Student: The target is a bacterial VRR-NUC domain-containing protein: MLEKDIEQYLVKRCKALGWLCPKFTSPGRRSVPDRIVIMPDARIAFVELKRGTIKASKAQAYEHDKLRKLGHLVFVIGSCQGVDRFIGEMS

The starting minibinder is: MSKKKLFAKEIAKYADDILEFDELRGGSFTEEELFKMLKTIITIEIVLAGKDKEDKKDLKEILKELEEMYKNGNTLEEFKEKIKNA

Computed backbone of the complex, before any changes:
């Protein structure tokens, strides 16, 4: 299963729930999470998509660490089942 | 395009996404909630700028404008249009 297939599934599931799931970008930064998920009650979670058991790169882990130190949730998701678990945890 | 205008374009895009989210929920968010969502995103961008003082300054100027417009009773739609056209 390709990373883009997992990303498409996340976006589809978020749309059905009324959760916004835009691409996350930060001008001048390369290794930020792929998506920011915006949920009711102004809750935000970051999602990094990786195929299977592939781990975040060192650069990605560094950026994730900054976000986590601010108190933000950062999920690394490698499957559609991982998307379902993420949704269950945030619901 | 200047770096500040690039940030403004990105922030306007997030404002669009937030307004679309509100519409999908039937317009149930208050302006306070809408502004809070965008403020959170801008604050995250400021932290991610790290040691880049010019990026932080540019983002903080945009954040100041957001806060001033909220205090003045403006809508998030009005803020989006202002930064898009600045």
């Amino acid at each position: 299963m390709l990373e883009k297939d997992i990303e498409q599934y996340l976006v589809k599931r978020c749309k059905a729930l009324g959760w916004l799931c835009p691409k996350f970008t930060s001008p001048g930064r390369r290794s930020v999470p792929d998506r920011i998920v915006i949920m009711p009650d102004a809750r935000i979670a970051f999602v990094e998509l990786k195929r299977g058991t592939i781990k975040a790169s060192k650069a990605q882990a560094y950026e994730h660490d900054k976000l986590r130190k601010l108190g933000h949730l950062v999920f690394v998701i490698g499957s559609c089942q991982g998307v379902d678990r993420f949704i269950g945890e945030m619901s | 395009m200047s770096k500040k205008k690039l940030f403004a374009k990105e922030i306007a895009k997030y404002a669009d996404d937030i307004l679309e989210f509100d519409e999908l929920r039937g317009g149930s968010f208050t302006e306070e909630e809408l502004f809070k969502m965008l403020k959170t995103i801008i604050t995250i961008e400021i932290v991610l700028a790290g040691k880049d003082k010019e990026d932080k300054k540019d983002l903080k100027e945009i954040l100041k404008e957001l806060e001033e417009m909220y205090k003045n009773g403006n809508t998030l739609e009005e803020f989006k249009e202002k930064i898009k056209n600045a």

All structures and outcomes here come from computation, not experiment.

With glutamine in place of the binder's Leu24, a first-helix residue with no steady target contact, is binding tighter or looser?

Tutor: Neither; it is predicted to bind about as well. Gln24 only grazes the target's Lys15, so this position probably contributes little. The starting design stays.

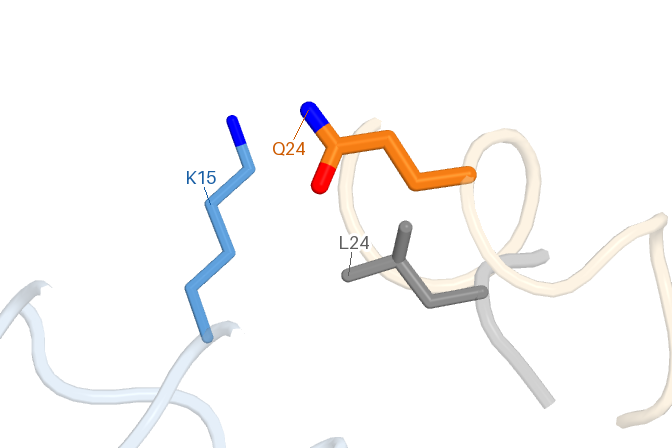
Glutamine in place of Leu24 near the target's Lys15, with the old side chain gray, the new one orange and target residues blue. In every panel, a dashed line is a polar contact in that particular model; the description keeps to bonds found in a majority of the models.

Student: Would tryptophan in place of Ile18, with glutamate in place of Ala49, be a gain or a loss? Ile18 brushes the target's Leu20, and Ala49, in the second helix, has a backbone hydrogen bond with the target's Arg29.

Tutor: A predicted loss, with no reliable binding pose. Either larger side chain might crowd the interface, but their effects can't be separated.

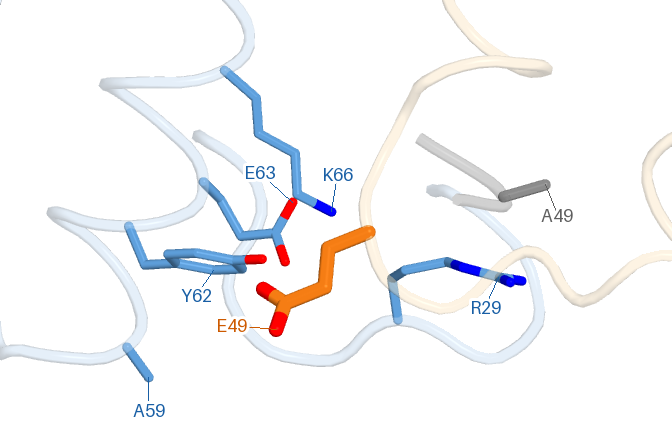
Glutamate in place of Ala49, overlaid on the earlier design's pose, with the target's Arg29, Tyr62 and Glu63.

Student: What is expected from phenylalanine in place of Ile41 and glutamine in place of Asp55? Ile41 lightly touches the target's Ile36 and Ile38, while Asp55, in the third helix, forms a salt bridge with its Arg29.

Tutor: Diminished binding is predicted, and the pose is uncertain. Glutamine lacks the charge for that bridge and the ring may fit poorly; either could be responsible.

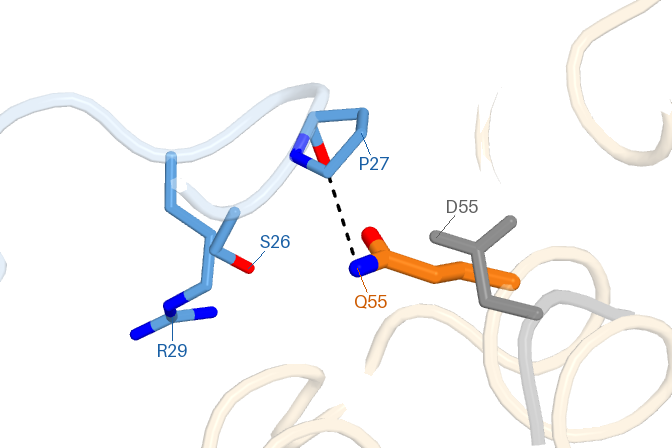
Glutamine in place of Asp55, with the target's Ser26, Pro27 and Arg29.

Student: The binder's Phe21 lies against the target's Gly18, Trp19, Leu20, Ile38 and Met39. Does valine in place of Phe21 tighten or loosen binding?

Tutor: Neither, by prediction. Val21 keeps only the target's Leu20, while the binder's Phe29 picks up the target's Pro40. The ring seems dispensable, but the starting design remains the best so far.

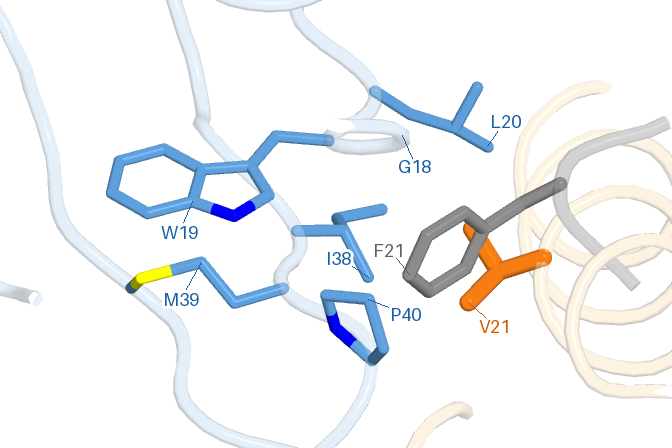
Valine in place of Phe21, with the target's Trp19, Leu20, Ile38 and Met39.

Student: Is tyrosine in place of Phe7, with arginine in place of Glu10, a gain or a loss? Both original residues rest on the target's Pro27, and Glu10 hydrogen-bonds to its Thr25.

Tutor: A computed loss, without a dependable pose. Arginine can't accept a hydrogen bond as glutamate does, which may matter, though the tyrosine could also contribute.

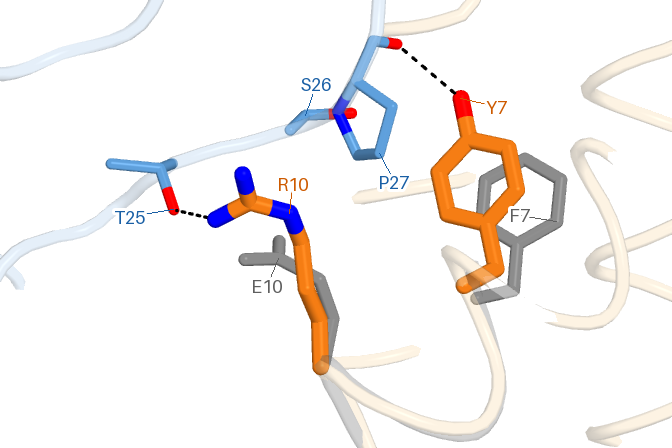
Arginine in place of Glu10 and tyrosine in place of Phe7, with the target's Thr25, Ser26 and Pro27.

Student: What should we expect from leucine in place of Phe21, the ring beside the target's Leu20, Ile38 and Met39?

Tutor: Binding is predicted to improve, making this the best design so far. Like valine, Leu21 touches just the target's Leu20, so contacts don't explain the gain. Leucine's shape, or its greater preference for helices, may help.

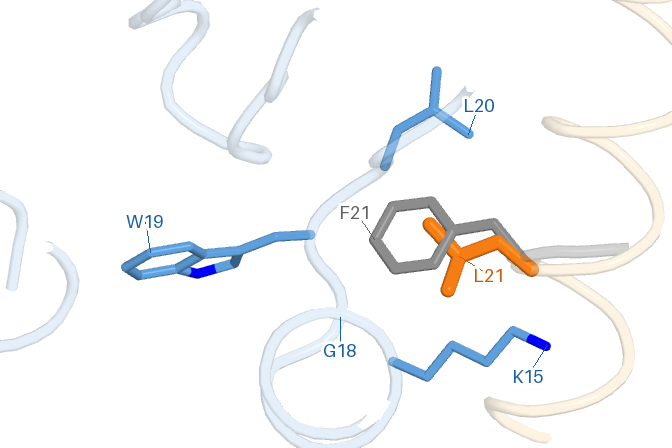
Leucine in place of Phe21, with the old binder overlaid on the new pose, near the target's Gly18, Trp19 and Leu20.

Student: Keeping Leu21, is binding tighter or looser with threonine in place of Ile41, which now leans on the target's Ile38?

Tutor: Much looser, the prediction says, and no trustworthy pose emerges. Threonine is smaller and brings a hydroxyl to a hydrophobic strand surface, which probably needs isoleucine's close fit.

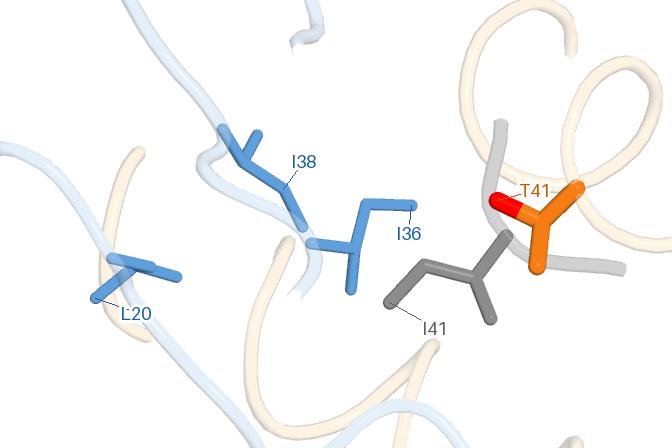
Threonine in place of Ile41, with the target's Leu20, Ile36 and Ile38.

Student: Would lysine in place of Leu48 be a gain or a loss? This second-helix leucine touches the target's Phe24 and Leu67, with a backbone hydrogen bond to its Arg29.

Tutor: A large predicted gain, and the best design so far. Lys48 keeps the backbone bond, lies along the target's Phe24 and Phe46, and forms a salt bridge with its Glu63. Lysine likely suits this spot because its hydrocarbon stem covers the rings while its charged tip reaches the acid. The binder's Tyr14 also gains a hydrogen bond to the target's Lys23 backbone.

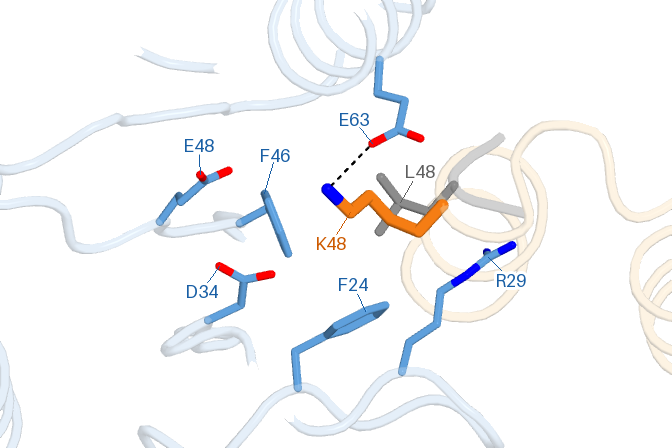
Lysine in place of Leu48, with the old binder overlaid on the new pose, among the target's Phe24, Asp34, Phe46 and Glu63.

Student: With Lys48 retained, what is expected from proline in place of Thr43 and asparagine in place of Val47? Thr43 skims the target's Leu70 and His72; Val47 meets its Glu63, Lys66 and Leu67.

Tutor: Greatly diminished binding is expected, with the pose in doubt. Proline could disrupt the binder's second helix, and asparagine is a poor substitute for a hydrophobic contact. The share of each is unknown.

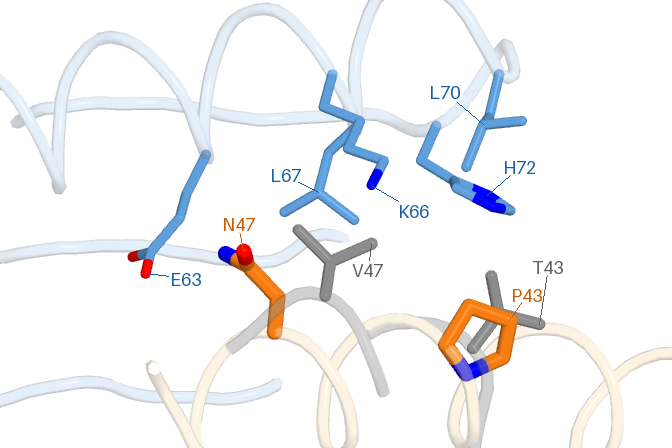
Asparagine in place of Val47 and proline in place of Thr43, overlaid on the earlier design's pose, with the target's Lys66, Leu67, Leu70 and His72.

Student: Does tyrosine in place of Ile18, plus valine in place of Glu45, tighten or loosen binding? Ile18 now contacts the target's Ile38; Glu45 touches its Phe24 and hydrogen-bonds to its Ser26.

Tutor: It is predicted to loosen it greatly, leaving no convincing pose. Both variants with a ring at binder position 18 fare poorly, suggesting limited room, but each has a second mutation. Here valine might be too short to cover the target's loop.

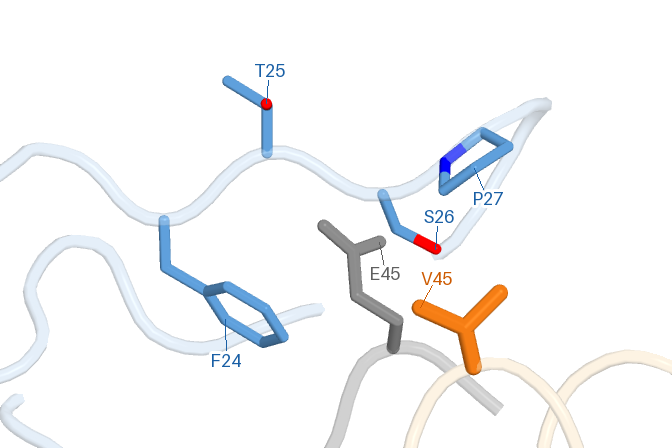
Valine in place of Glu45, with the target's Phe24, Thr25, Ser26 and Pro27.

Student: The binder's Phe29 sits in a loop against the target's Pro40 and Ala42. Is valine in place of Phe29 a gain or a loss?

Tutor: A large predicted loss. Val29 still reaches the target's Ala42 but not its Pro40. Aromatic rings stack well on proline, and valine probably can't span that distance.

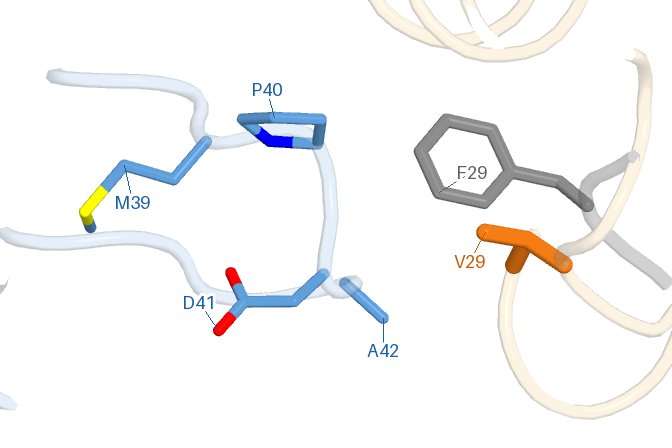
Valine in place of Phe29, with the target's Pro40, Asp41 and Ala42.

Student: What is the expected outcome of methionine in place of Leu6, which touches the target's Pro27 from the first helix?

Tutor: Predicted binding is about unchanged, so Leu6 stays. Met6 makes the same contact, suggesting either nonpolar side chain serves.

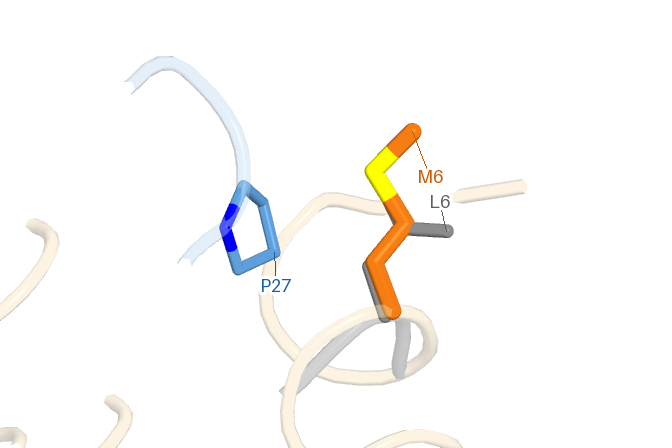
Methionine in place of Leu6, beside the target's Pro27.

Student: Is binding tighter or looser with serine in place of Glu10 and valine in place of Ile41? Glu10 hydrogen-bonds to the target's Thr25 and Ser26 backbone, and Ile41 sits against its Ile36 and Ile44.

Tutor: Far looser in the prediction, with no pose to rely on. Both side chains get shorter, so serine may miss the loop, valine may leave a gap, or both.

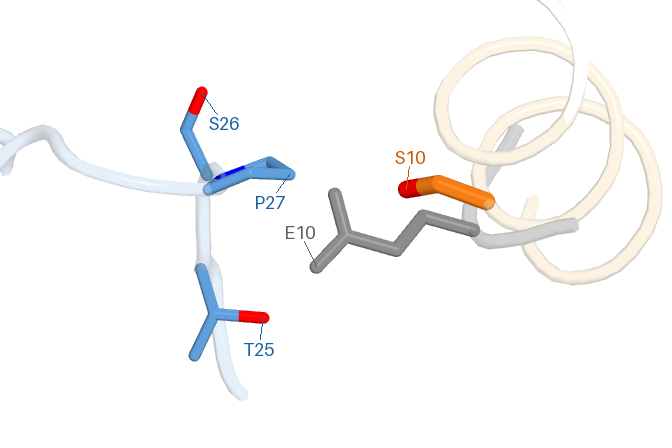
Serine in place of Glu10, with the target's Thr25, Ser26 and Pro27.

Student: Would isoleucine in place of Leu21, now against the target's Leu20, Ile38 and Met39, be a gain or a loss?

Tutor: A large computed loss. Ile21 keeps those contacts and adds the target's Pro40, but the binder's Leu6 loses the target's Pro27, and Lys48 packs less closely with the target's Glu63. Isoleucine, like valine, branches next to the backbone, which may seat the helix less well than leucine does.

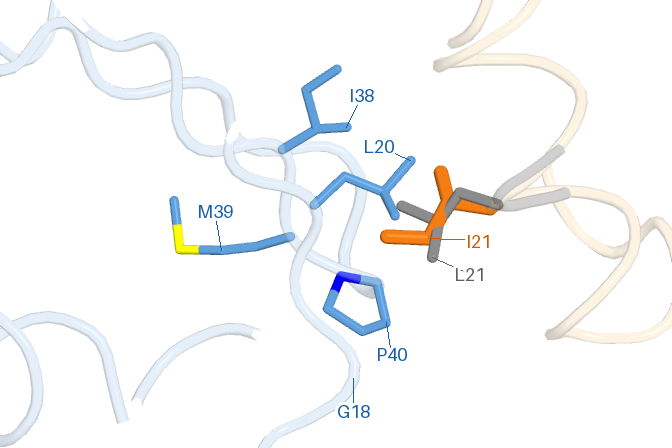
Isoleucine in place of Leu21, with the target's Leu20, Ile38, Met39 and Pro40.

Student: What is expected from glutamate in place of Thr43 and phenylalanine in place of Glu45? Thr43 only brushes the target's Leu70 and His72, while Glu45 contacts its Phe24 and hydrogen-bonds to its Ser26.

Tutor: A predicted improvement in binding; both mutations enter the best design so far. Glu43 reaches the target's Leu70 and hydrogen-bonds to its His72. Phe45 gives up the hydrogen bond but lies against the target's Phe24 and Ser26. The binder's Lys48 adds a salt bridge to the target's Asp34, and Tyr14 meets the target's Ile36. Fuller packing may explain the gain, though neither mutation can be credited alone.

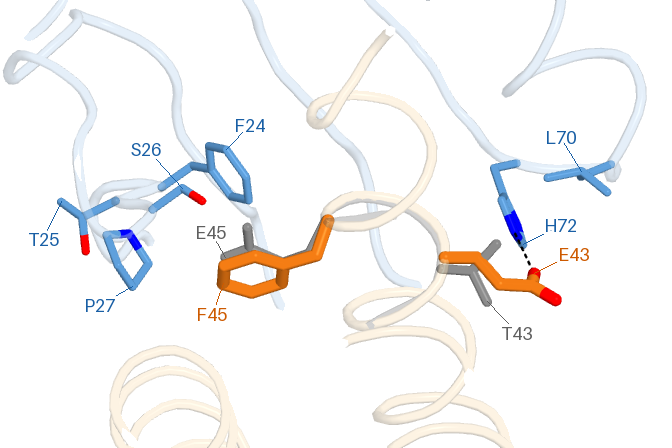
Phenylalanine in place of Glu45 and glutamate in place of Thr43, with the target's Phe24, Ser26, Leu70 and His72.

Student: The binder's Lys3 touches the target's Pro27. Does arginine in place of Lys3 tighten or loosen binding?

Tutor: Neither; predicted binding is about the same, and Lys3 stays. Arg3 keeps both the charge and the contact, which probably explains why.

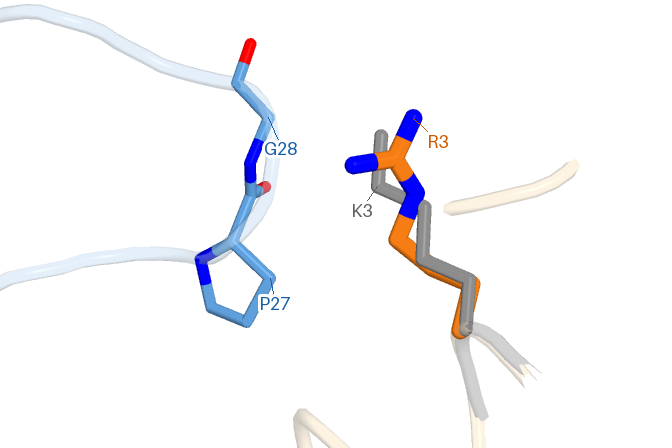
Arginine in place of Lys3, with the target's Pro27 and Gly28.

Student: Is isoleucine in place of Met37, with leucine in place of Ile41, a gain or a loss? Met37 contacts the target's Ala42 and Ile44, and Ile41 its Ile36 and Ile44.

Tutor: A large predicted loss. Both new residues keep those contacts, and Ile37 adds the target's Ile38. But in the binder's first helix, Glu10 loses its hydrogen bond to the target's Thr25, while Tyr14 and Ile18 lose the target's Ile36 and Ile38. One or both new shapes may push that helix out of position.

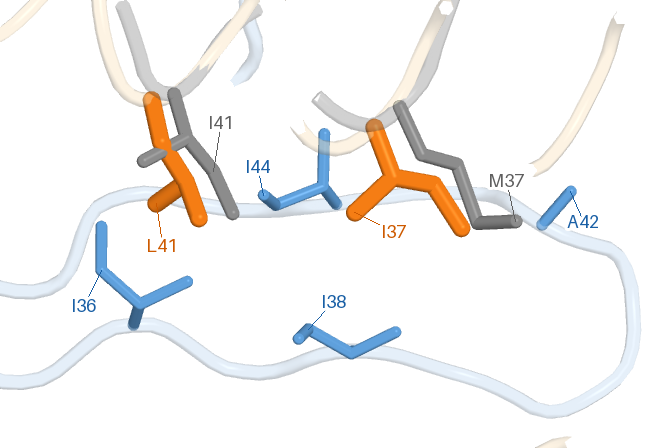
Isoleucine in place of Met37 and leucine in place of Ile41, with the target's Ile36, Ile38, Ala42 and Ile44.

Student: Which design is best overall?

Tutor: The one with Leu21, Glu43, Phe45 and Lys48, which has a confidently modelled interface and is predicted to bind far better than the start: MSKKKLFAKEIAKYADDILELDELRGGSFTEEELFKMLKTIIEIFIVKAGKDKEDKKDLKEILKELEEMYKNGNTLEEFKEKIKNA

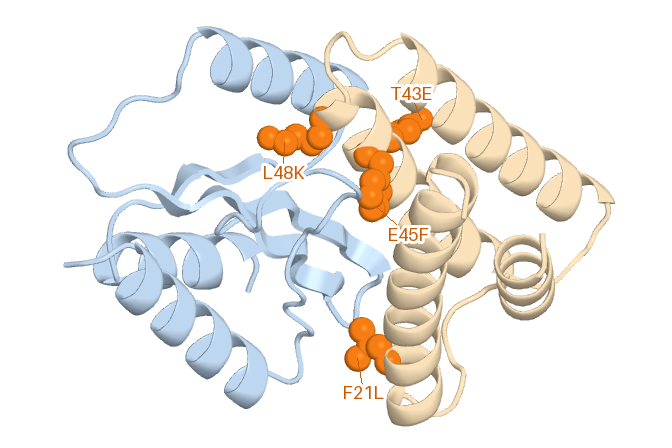
The final complex, with the target pale blue, the binder pale orange and side chains that differ from the start as orange spheres.

Student: What does this target want from a binder?

Tutor: The predictions favor closely fitted hydrophobic side chains over the target's strands, with polar partners around them. The clearest preferences in the binder are lysine at 48, passing the target's Phe24 and Phe46 to reach its Glu63 and Asp34; leucine at 21, against its Leu20; phenylalanine at 29, on its Pro40; and isoleucine at 41, on its Ile36 and Ile44.

Binder Glu43 and Phe45 are favored as a pair, facing the target's His72 and Phe24. Glu10, Ile18, Met37 and Val47 look worth keeping, although they change only alongside other mutations. Binder positions 3, 6 and 24 tolerate the replacements tried.

The predictions argue against isoleucine at 21, valine at 29 and threonine at 41 and, less certainly, against other replacements at 41, rings at 18 or proline in the second helix. At these hydrophobic sites, shape seems to matter more than added contacts.